# Swapping residues in a nanobody against Corallincola acylphosphatase

Target, acylphosphatase from Corallincola: MREARLCLVEGCVQGVGFRYYTQQEALKRGLSGYAKNLVDGRVELLIEGELSAISAMLVWLETGPRTATVESLKIDQVPCANVSEFRTL

Starting nanobody (VHH): QLQLVESGGGLVQAGGSLRLSCTASGSIGAAGWFRQGPGKEREFVAYISRSGGSSYYADSVKGRFTISRDNAKNTLYLQMNSLKSEDTAVYYCAASVRRGGEAVIVWGKGTRVTVSS

In silico complex, binder last:
Amino acid sequence: MREARLCLVEGCVQGVGFRYYTQQEALKRGLSGYAKNLVDGRVELLIEGELSAISAMLVWLETGPRTATVESLKIDQVPCANVSEFRTL
Amino acid sequence: QLQLVESGGGLVQAGGSLRLSCTASGSIGAAGWFRQGPGKEREFVAYISRSGGSSYYADSVKGRFTISRDNAKNTLYLQMNSLKSEDTAVYYCAASVRRGGEAVIVWGKGTRVTVSS
């Protein structure tokens, strides 16, 4: 079953490679979606794929790349966008 | 090397309660509980942030299960109430840690929960 989660990430997460390393981790796990810098300093993630892979990705995400500091992660279930890539925006 | 050890599983009647524990050999970041039922793929149960300030649950367990943690004891908990036969599974804890500068997920060996009618 394909599912999607929309995540809002707060912390020191822009300008530190966060979107790139998050993209690499998502692709490693067979997930699609995007990582988008928001104007308020947050990163918005769409993570789409198998629930077990999404959930493991979310457990990984708070530790995240060494260069970033994730302070808060808000997660919501959303409808699938049925995308086949994981883009950085 | 970080190790996670689950405990508290067992046989319980439907409608009953169990409390699972997961003790880590060191400090852990965000963590969660997952389960694998007979003939099924492993599925998400609950997530908790490093601080314990944020948590979320699979729809199938919302209102019945509560995840918590005690960071002074490096221990994660899952309080399971109003258990149903569908909750029968091996329950695994998982945690994110930093190893050699990279985030990795460590899994426990699991604890078996059997819910009888």
């Amino acid at each position: 079953m394909r599912e999607a989660r929309l995540c809002l990430v707060e912390g020191c997460v822009q300008g530190v490679g966060f979107r790139y390393y998050t993209q690499q981790e998502a692709l490693k796990r067979g997930l699609s979606g995007y990582a988008k810098n928001l104007v308020d300093g947050r990163v918005e993630l769409l993570i789409e794929g198998e629930l077990s892979a999404i959930s493991a990705m979310l457990v990984w995400l708070e530790t995240g790349p060494r260069t970033a500091t994730v302070e808060s992660l808000k997660i919501d279930q959303v409808p699938c966008a049925n995308v086949s890539e994981f883009r950085t925006l | 090397q970080l190790q996670l050890v689950e405990s508290g599983g067992g046989l319980v009647q439907a409608g009953g309660s169990l409390r699972l524990s997961c003790t880590a050999s060191g400090s852990i970041g965000a963590a969660g509980w997952f389960r694998q039922g007979p003939g099924k793929e492993r599925e998400f149960v609950a997530y908790i942030s490093r601080s314990g300030g944020s948590s979320y649950y699979a729809d199938s367990v919302k209102g019945r299960f509560t995840i918590s943690r005690d960071n002074a004891k490096n221990t994660l908990y899952l309080q399971m109430n109003s258990l149903k036969s569908e909750d029968t599974a091996v329950y695994y804890c998982a945690a994110s840690v930093r190893r050699g500068g990279e985030a990795v997920i460590v899994w426990g060996k699991g604890t078996r929960v059997t819910v009888s009618s």

The site centred on a target helix spanning Leu51 to Thr63, the following loop through Arg66, and a neighbouring strand carrying Ile75. The nanobody's Phe34, Phe44, Tyr47 and Tyr56 lay along the helix, while its CDR3 loop covered the helix's end and reached target Arg66.

All structures and binding outcomes here are computer predictions, and nothing was measured. Numbering is sequential along each chain rather than following an antibody scheme. Each candidate was made from the best design so far, called the template.

## 1. R98E

The predicted outcome of R98E for engagement of the target was a large loss. Binder Arg98 had hydrogen-bonded to the backbone of target Thr63 and Gly64 and rested against Thr63 and Arg66. With glutamate, no reliable complex emerged. Glutamate cannot donate hydrogen bonds to backbone carbonyls, and its negative charge probably suited the helix's C-terminal end poorly. Arg98 stayed.

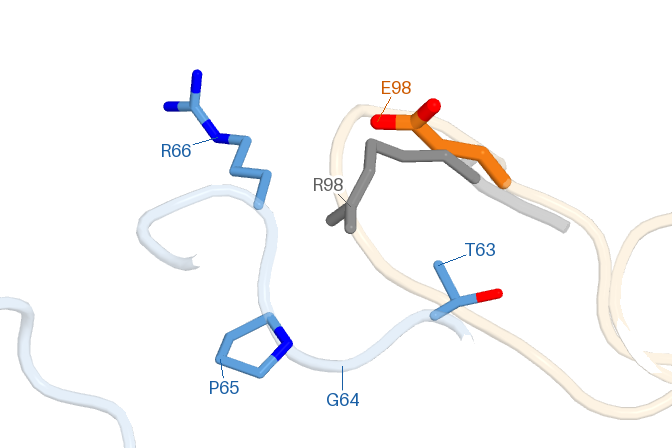
R98E beside target Thr63, Gly64, Pro65 and Arg66, with the old side chain gray, the new one orange and target residues blue. Throughout, dashed lines are the polar contacts of just the one model drawn; the discussion ignores those that don't recur across predictions.

## 2. E102D

Against the template, the E102D candidate won on predicted affinity. The swap shortened a CDR3 side chain while preserving its charge. Neither residue touched the target consistently, so the contacts did not explain the gain. This became the template.

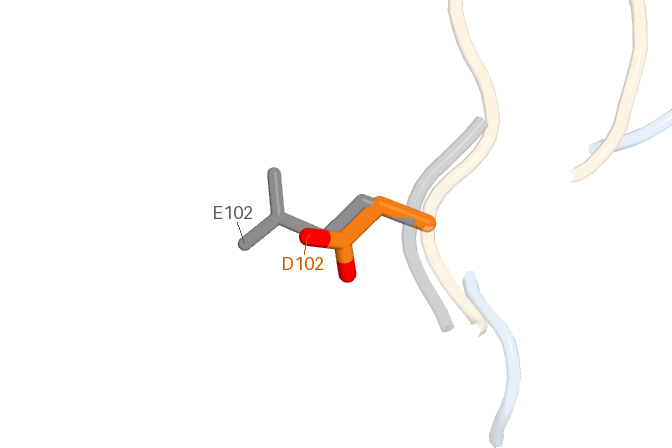
E102D, with no target residue near enough to draw.

## 3. A103L

Upon A103L, the modelled complex formed far less readily. Binder Ala103 had nestled against target Trp60, Thr63 and Gly64, with its backbone hydrogen-bonded to Trp60. The leucine version could not be placed with confidence, suggesting that a larger side chain prevented this close approach. It was dropped.

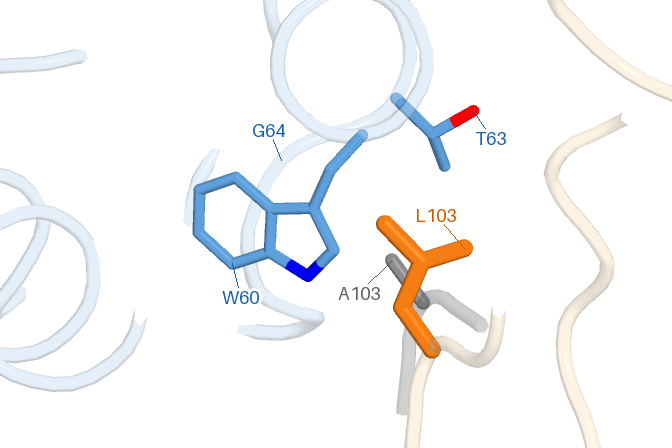
A103L beside target Trp60, Thr63 and Gly64.

## 4. Y47W and R98K

With Y47W and R98K introduced, what we saw was much looser predicted binding. Binder Tyr47 had covered target Leu58, Val59 and Ile75, while binder Arg98 bonded to the helix's end. The candidate had no dependable binding geometry and was discarded. Tryptophan may have crowded the hydrophobic patch, or lysine may have failed to reproduce arginine's spread of hydrogen bonds.

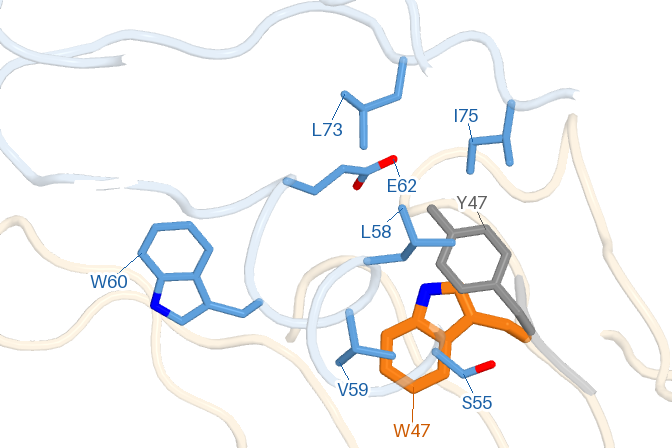
Y47W, laid onto the earlier design's pose, near target Leu58, Val59 and Ile75.

## 5. A103I and I105W

For A103I with I105W, the computed result was a large loss of engagement. Binder Ala103 had sat against target Trp60, and binder Ile105 against target Ala56, Val59 and Trp60. Both swaps added bulk where CDR3 already met the helix, which could explain why no convincing complex appeared. Neither was kept.

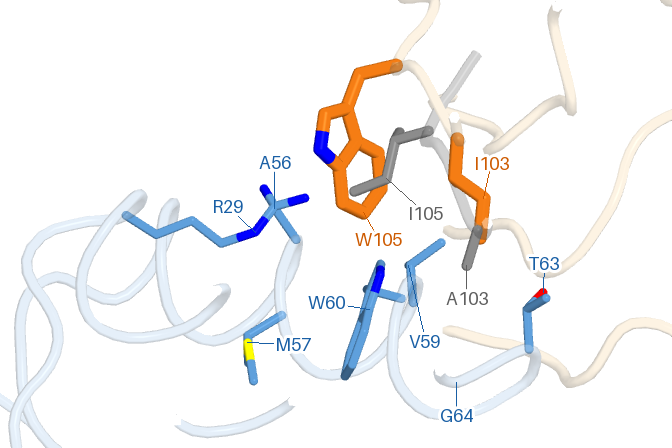
A103I and I105W near target Ala56, Val59, Trp60 and Thr63.

## 6. S96G and I105V

The candidate carrying S96G and I105V beat the template on predicted affinity by a wide margin. Binder Ser96 had touched target Val59 and Trp60 and hydrogen-bonded to Thr63 and the Val59 backbone, whereas glycine only grazed Val59 and Thr63. Binder Val105 still met target Val59 and Trp60 but no longer reached Ala56. Binder Phe44 also lost its backbone hydrogen bond to target Ser52.

Lost contacts hardly explain a gain. Smaller side chains perhaps let CDR3 settle with less strain, though neither swap was tested alone. Both entered the template.

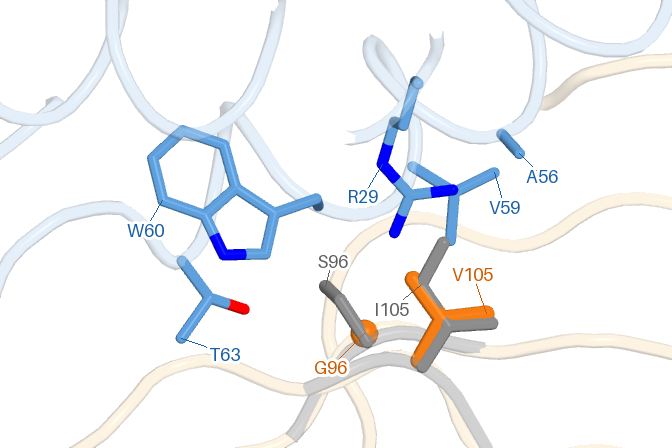
S96G and I105V near target Ala56, Val59, Trp60 and Thr63.

## 7. G96W and G101M

After G96W and G101M, the complex was predicted to form much less readily. Binder Gly96 had skimmed target Val59 and Thr63, and binder Gly101 had brushed target Arg66. The candidate found no clear placement and was set aside. An indole so near the helix plausibly clashed, although losing either glycine could also have reshaped the loop.

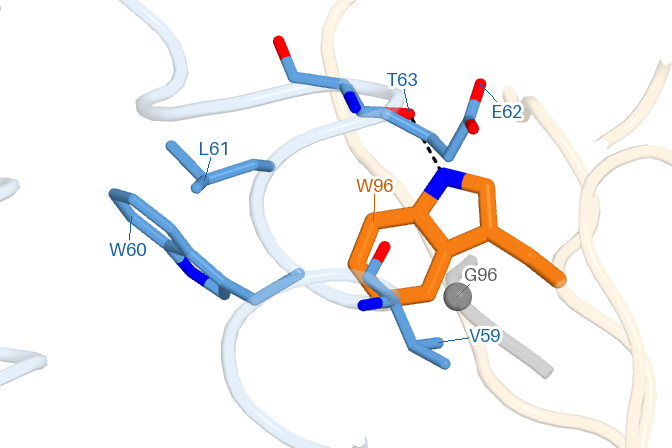
G96W beside target residues Val59 through Thr63.

## 8. R98Y

Introducing R98Y gave looser binding in the prediction. Like arginine, tyrosine hydrogen-bonded to the backbone of target Thr63 and Gly64 and leaned on Thr63. It also reached target Arg66, and binder Arg42 and Phe44 gained backbone hydrogen bonds to target Ser52. These contacts did not account for the loss, but arginine's positive charge may have better complemented the carbonyls at the helix's end. The template kept Arg98.

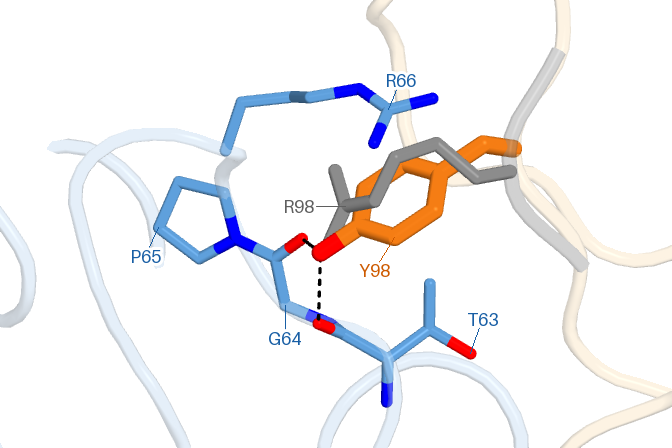
R98Y beside target Thr63, Gly64, Pro65 and Arg66.

## 9. S54M and G96Y

The outcome of S54M and G96Y was a steep fall in modelled engagement. Binder Ser54 had made no lasting target contact, while Gly96 lay just off the helix. No trustworthy arrangement emerged, and the pair was rejected. Crowding by an aromatic ring at binder position 96 was again plausible, though again a second swap clouded the reading.

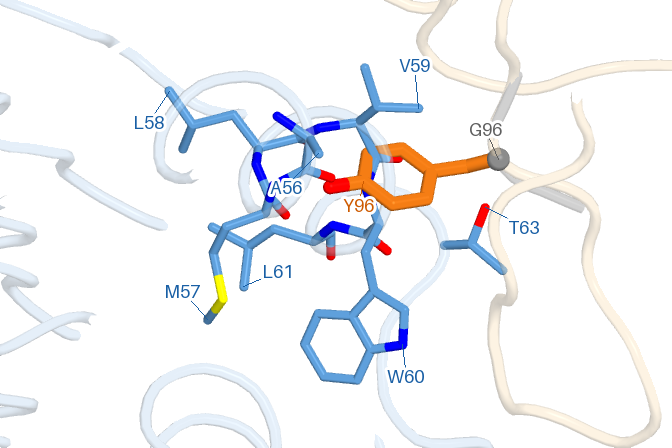
G96Y, overlaid on the earlier design's pose, near target Val59, Trp60 and Thr63.

## 10. A30L, Y47I, A103I and V104F

Against the template, the candidate with A30L, Y47I, A103I and V104F lost heavily on predicted affinity. Binder Ala30 had touched target Val59 and Glu62, and binder Tyr47 had covered the hydrophobic patch. Binder Ala103 and, faintly, Val104 had met target Trp60. The new complex was too uncertain to interpret. Bulk at 103 was one suspect among several, and nothing was carried forward.

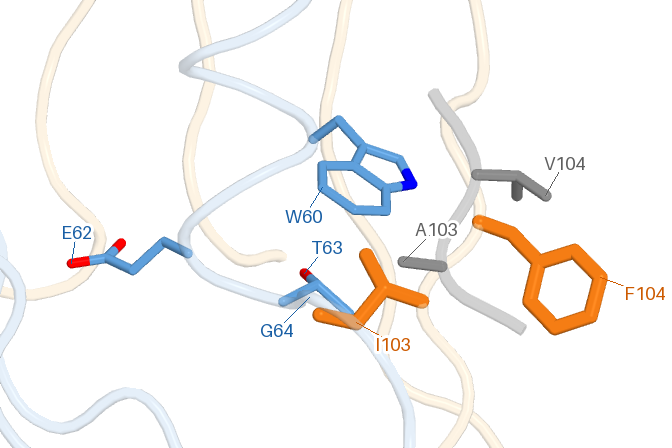
A103I and V104F, laid onto the earlier design's pose, near target Trp60, Glu62, Thr63 and Gly64.

## 11. G100D

Upon G100D, the computed complex formed about as readily as before. Binder Gly100 had no persistent target contact, and aspartate only brushed target Arg66. The opposite charges apparently met too loosely to matter, and the template stayed unchanged.

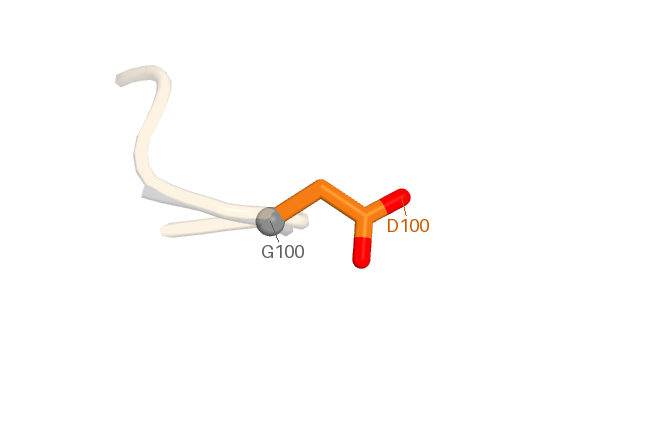
G100D, with no target residue within drawing distance.

## 12. S49E and G101I

With S49E and G101I in place, predicted binding was far looser. Binder Ser49 had lightly touched target Glu62, so glutamate put like charges together. Binder Ile101, like the glycine, only grazed target Arg66.

Elsewhere, like charges also met between binder Glu41 and target Glu50, and between binder Arg98 and target Arg66. Binder Ala30, Phe34 and Tyr56 lost contacts with the helix, although Gly100 gained a backbone hydrogen bond to target Arg66. Repulsion probably contributed, and both swaps were dropped.

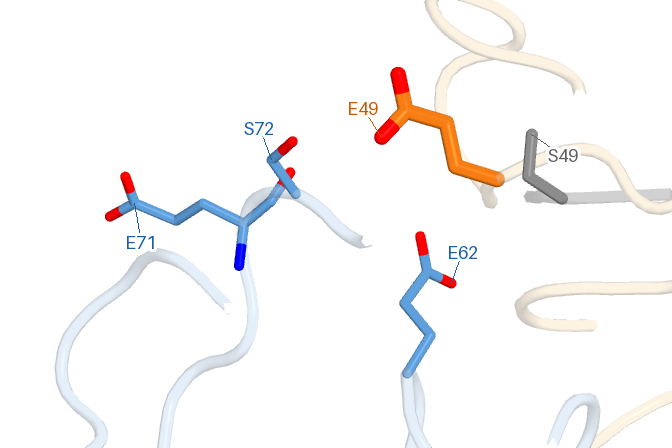
S49E near target Glu62, Glu71 and Ser72.

## 13. Y47I and Y56I

The expected effect of Y47I and Y56I on engagement was a large loss. Binder Ile47 held target Leu58 and Val59 but traded Ile75 for Ser55. Binder Ile56 retained target Ile75 while losing Leu58 and the hydrogen bond to Ser55. Binder Ala30 and Phe34 also shed helix contacts, though Arg42 gained a backbone bond to target Ser52. Hydrophobicity alone seemed insufficient without the rings' reach, and both tyrosines stayed.

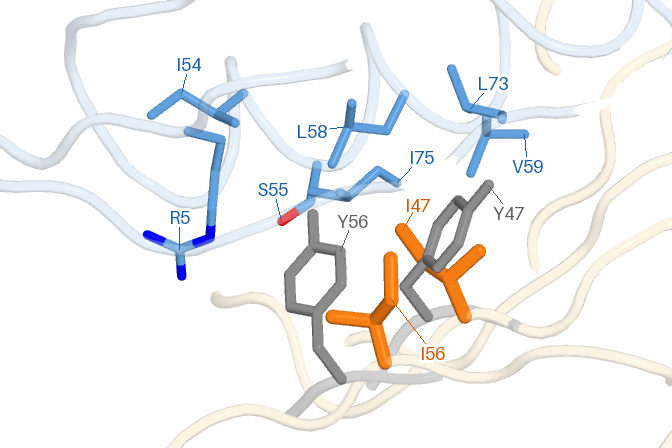
Y47I and Y56I near target Ser55, Leu58, Val59 and Ile75.

## 14. S54T, V97A, G100D and A103G

The candidate combining S54T, V97A, G100D and A103G won against the template on modelled affinity. Binder position 54 still lacked a regular contact, and 97 still just skimmed target Thr63. Binder Gly103 gave up alanine's packing, kept its backbone bond to target Trp60 and added a backbone-to-backbone hydrogen bond with Gly64.

Target Arg66 now hydrogen-bonded to the backbone of binder Asp100. Binder Asp102 also lay against that arginine, forming a salt bridge and a hydrogen bond to its backbone. CDR3 may have moved closer to the target loop. G100D alone had changed little and the others were never isolated, so the credit went to the combination, which became the template.

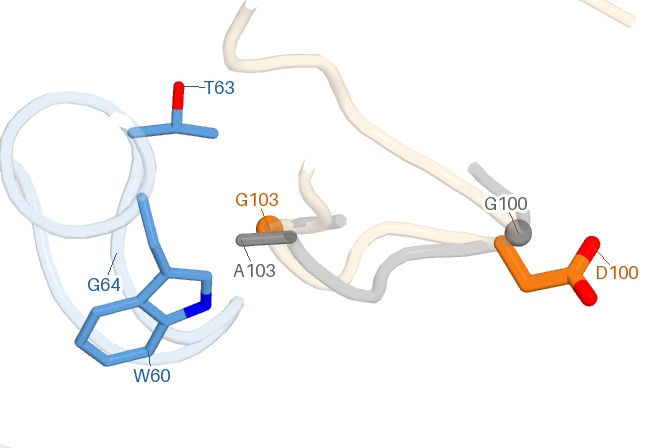
A103G and G100D, shown with target Trp60, Thr63 and Gly64.

## 15. A31F

Following A31F, the predicted complex formed less readily. Phenylalanine made only the same glancing contact with target Val59 as alanine had, while neighbouring binder Ala30 lost its hold on that valine. The ring seemingly disturbed the local fit without adding useful surface, so Ala31 was retained.

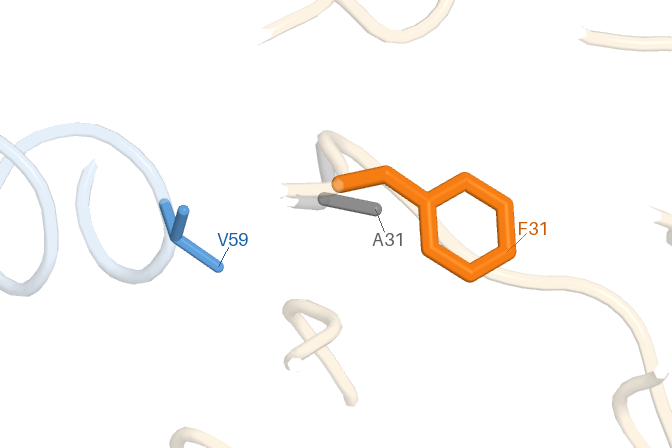
A31F beside target Val59.

## 16. A30K, Y47M, Y56D and G101Y

When A30K, Y47M, Y56D and G101Y went in, we saw much weaker computed binding. Binder Ala30, Tyr47 and Tyr56 had together covered target Leu58, Val59, Glu62 and Ile75, and binder Gly101 had grazed target Arg66. No credible complex remained, and the candidate was discarded. Removing both rings and putting a charge by the hydrophobic patch may have hurt, but the effects were inseparable.

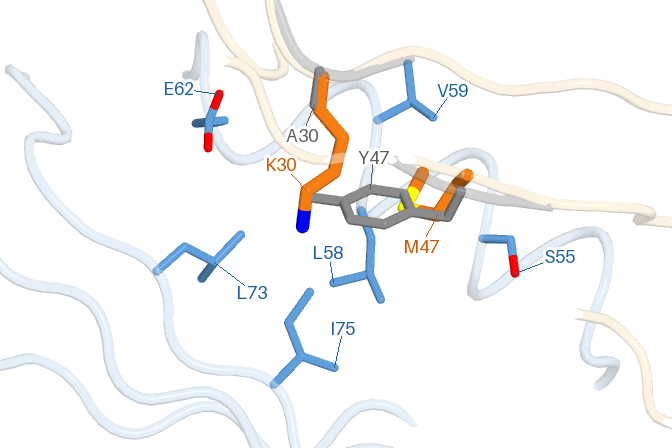
Y47M and A30K, superimposed on the earlier design's pose, near target Leu58, Val59, Glu62 and Ile75.

## 17. S49R and V104I

The outcome of S49R and V104I was a large loss in predicted engagement. Where serine had scarcely reached target Glu62, binder Arg49 formed a salt bridge with it, touched target Glu71 and hydrogen-bonded to the backbone of Val70 and Glu71. However, binder position 104 lost its faint contact with target Trp60, and binder Arg98 lost its bond to target Gly64. Accommodating arginine may have shifted the nanobody, though the contacts left the size of the loss unexplained. Neither swap was kept.

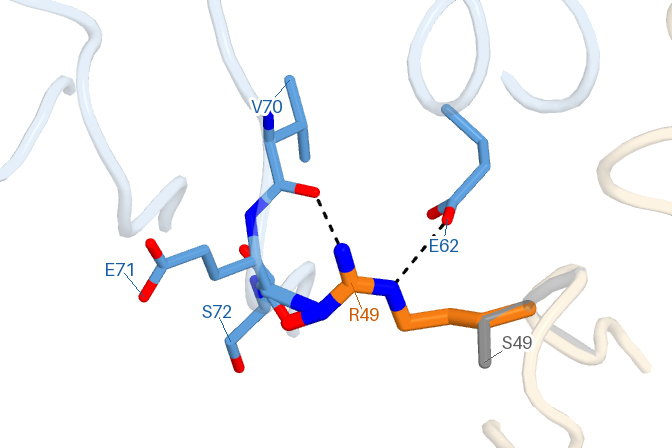
S49R, with the old binder laid onto the new pose, near target Glu62, Val70, Glu71 and Ser72.

## The final design and what the target wants

Candidate 14 was the best overall, with far better predicted binding than the start. It carried S54T, S96G, V97A, G100D, E102D, A103G and I105V.

Final nanobody: QLQLVESGGGLVQAGGSLRLSCTASGSIGAAGWFRQGPGKEREFVAYISRSGGTSYYADSVKGRFTISRDNAKNTLYLQMNSLKSEDTAVYYCAAGARRDGDGVVVWGKGTRVTVSS

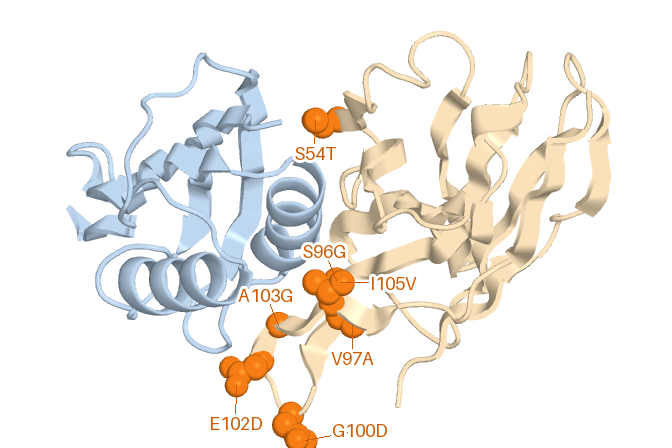
The final complex, with the target pale blue, the binder pale orange and side chains that differ from the start as orange spheres.

The predictions favored an aromatic face along the target helix, with binder Tyr47 and Tyr56 over the patch formed by target Leu58, Val59 and Ile75. Binder Phe34 and Phe44 covered the helix's start and Arg50 formed a salt bridge with target Glu62, though those binder positions were never varied.

In CDR3, they favored arginine at 98 to meet the backbone of target Thr63 and Gly64, and aspartate at binder position 102, which ultimately paired with target Arg66. Close to target Val59 and Trp60, they favored compact residues: glycine at binder positions 96 and 103 and valine at 105, each adopted as part of a combination.

The predictions argued against bulk at binder positions 31 and 103 and against replacing Arg98, especially with an acid. Less certainly, because those swaps came with others, they also disfavored aromatics at 96 or 105, long charged residues at 49, and replacing the tyrosines at 47 and 56.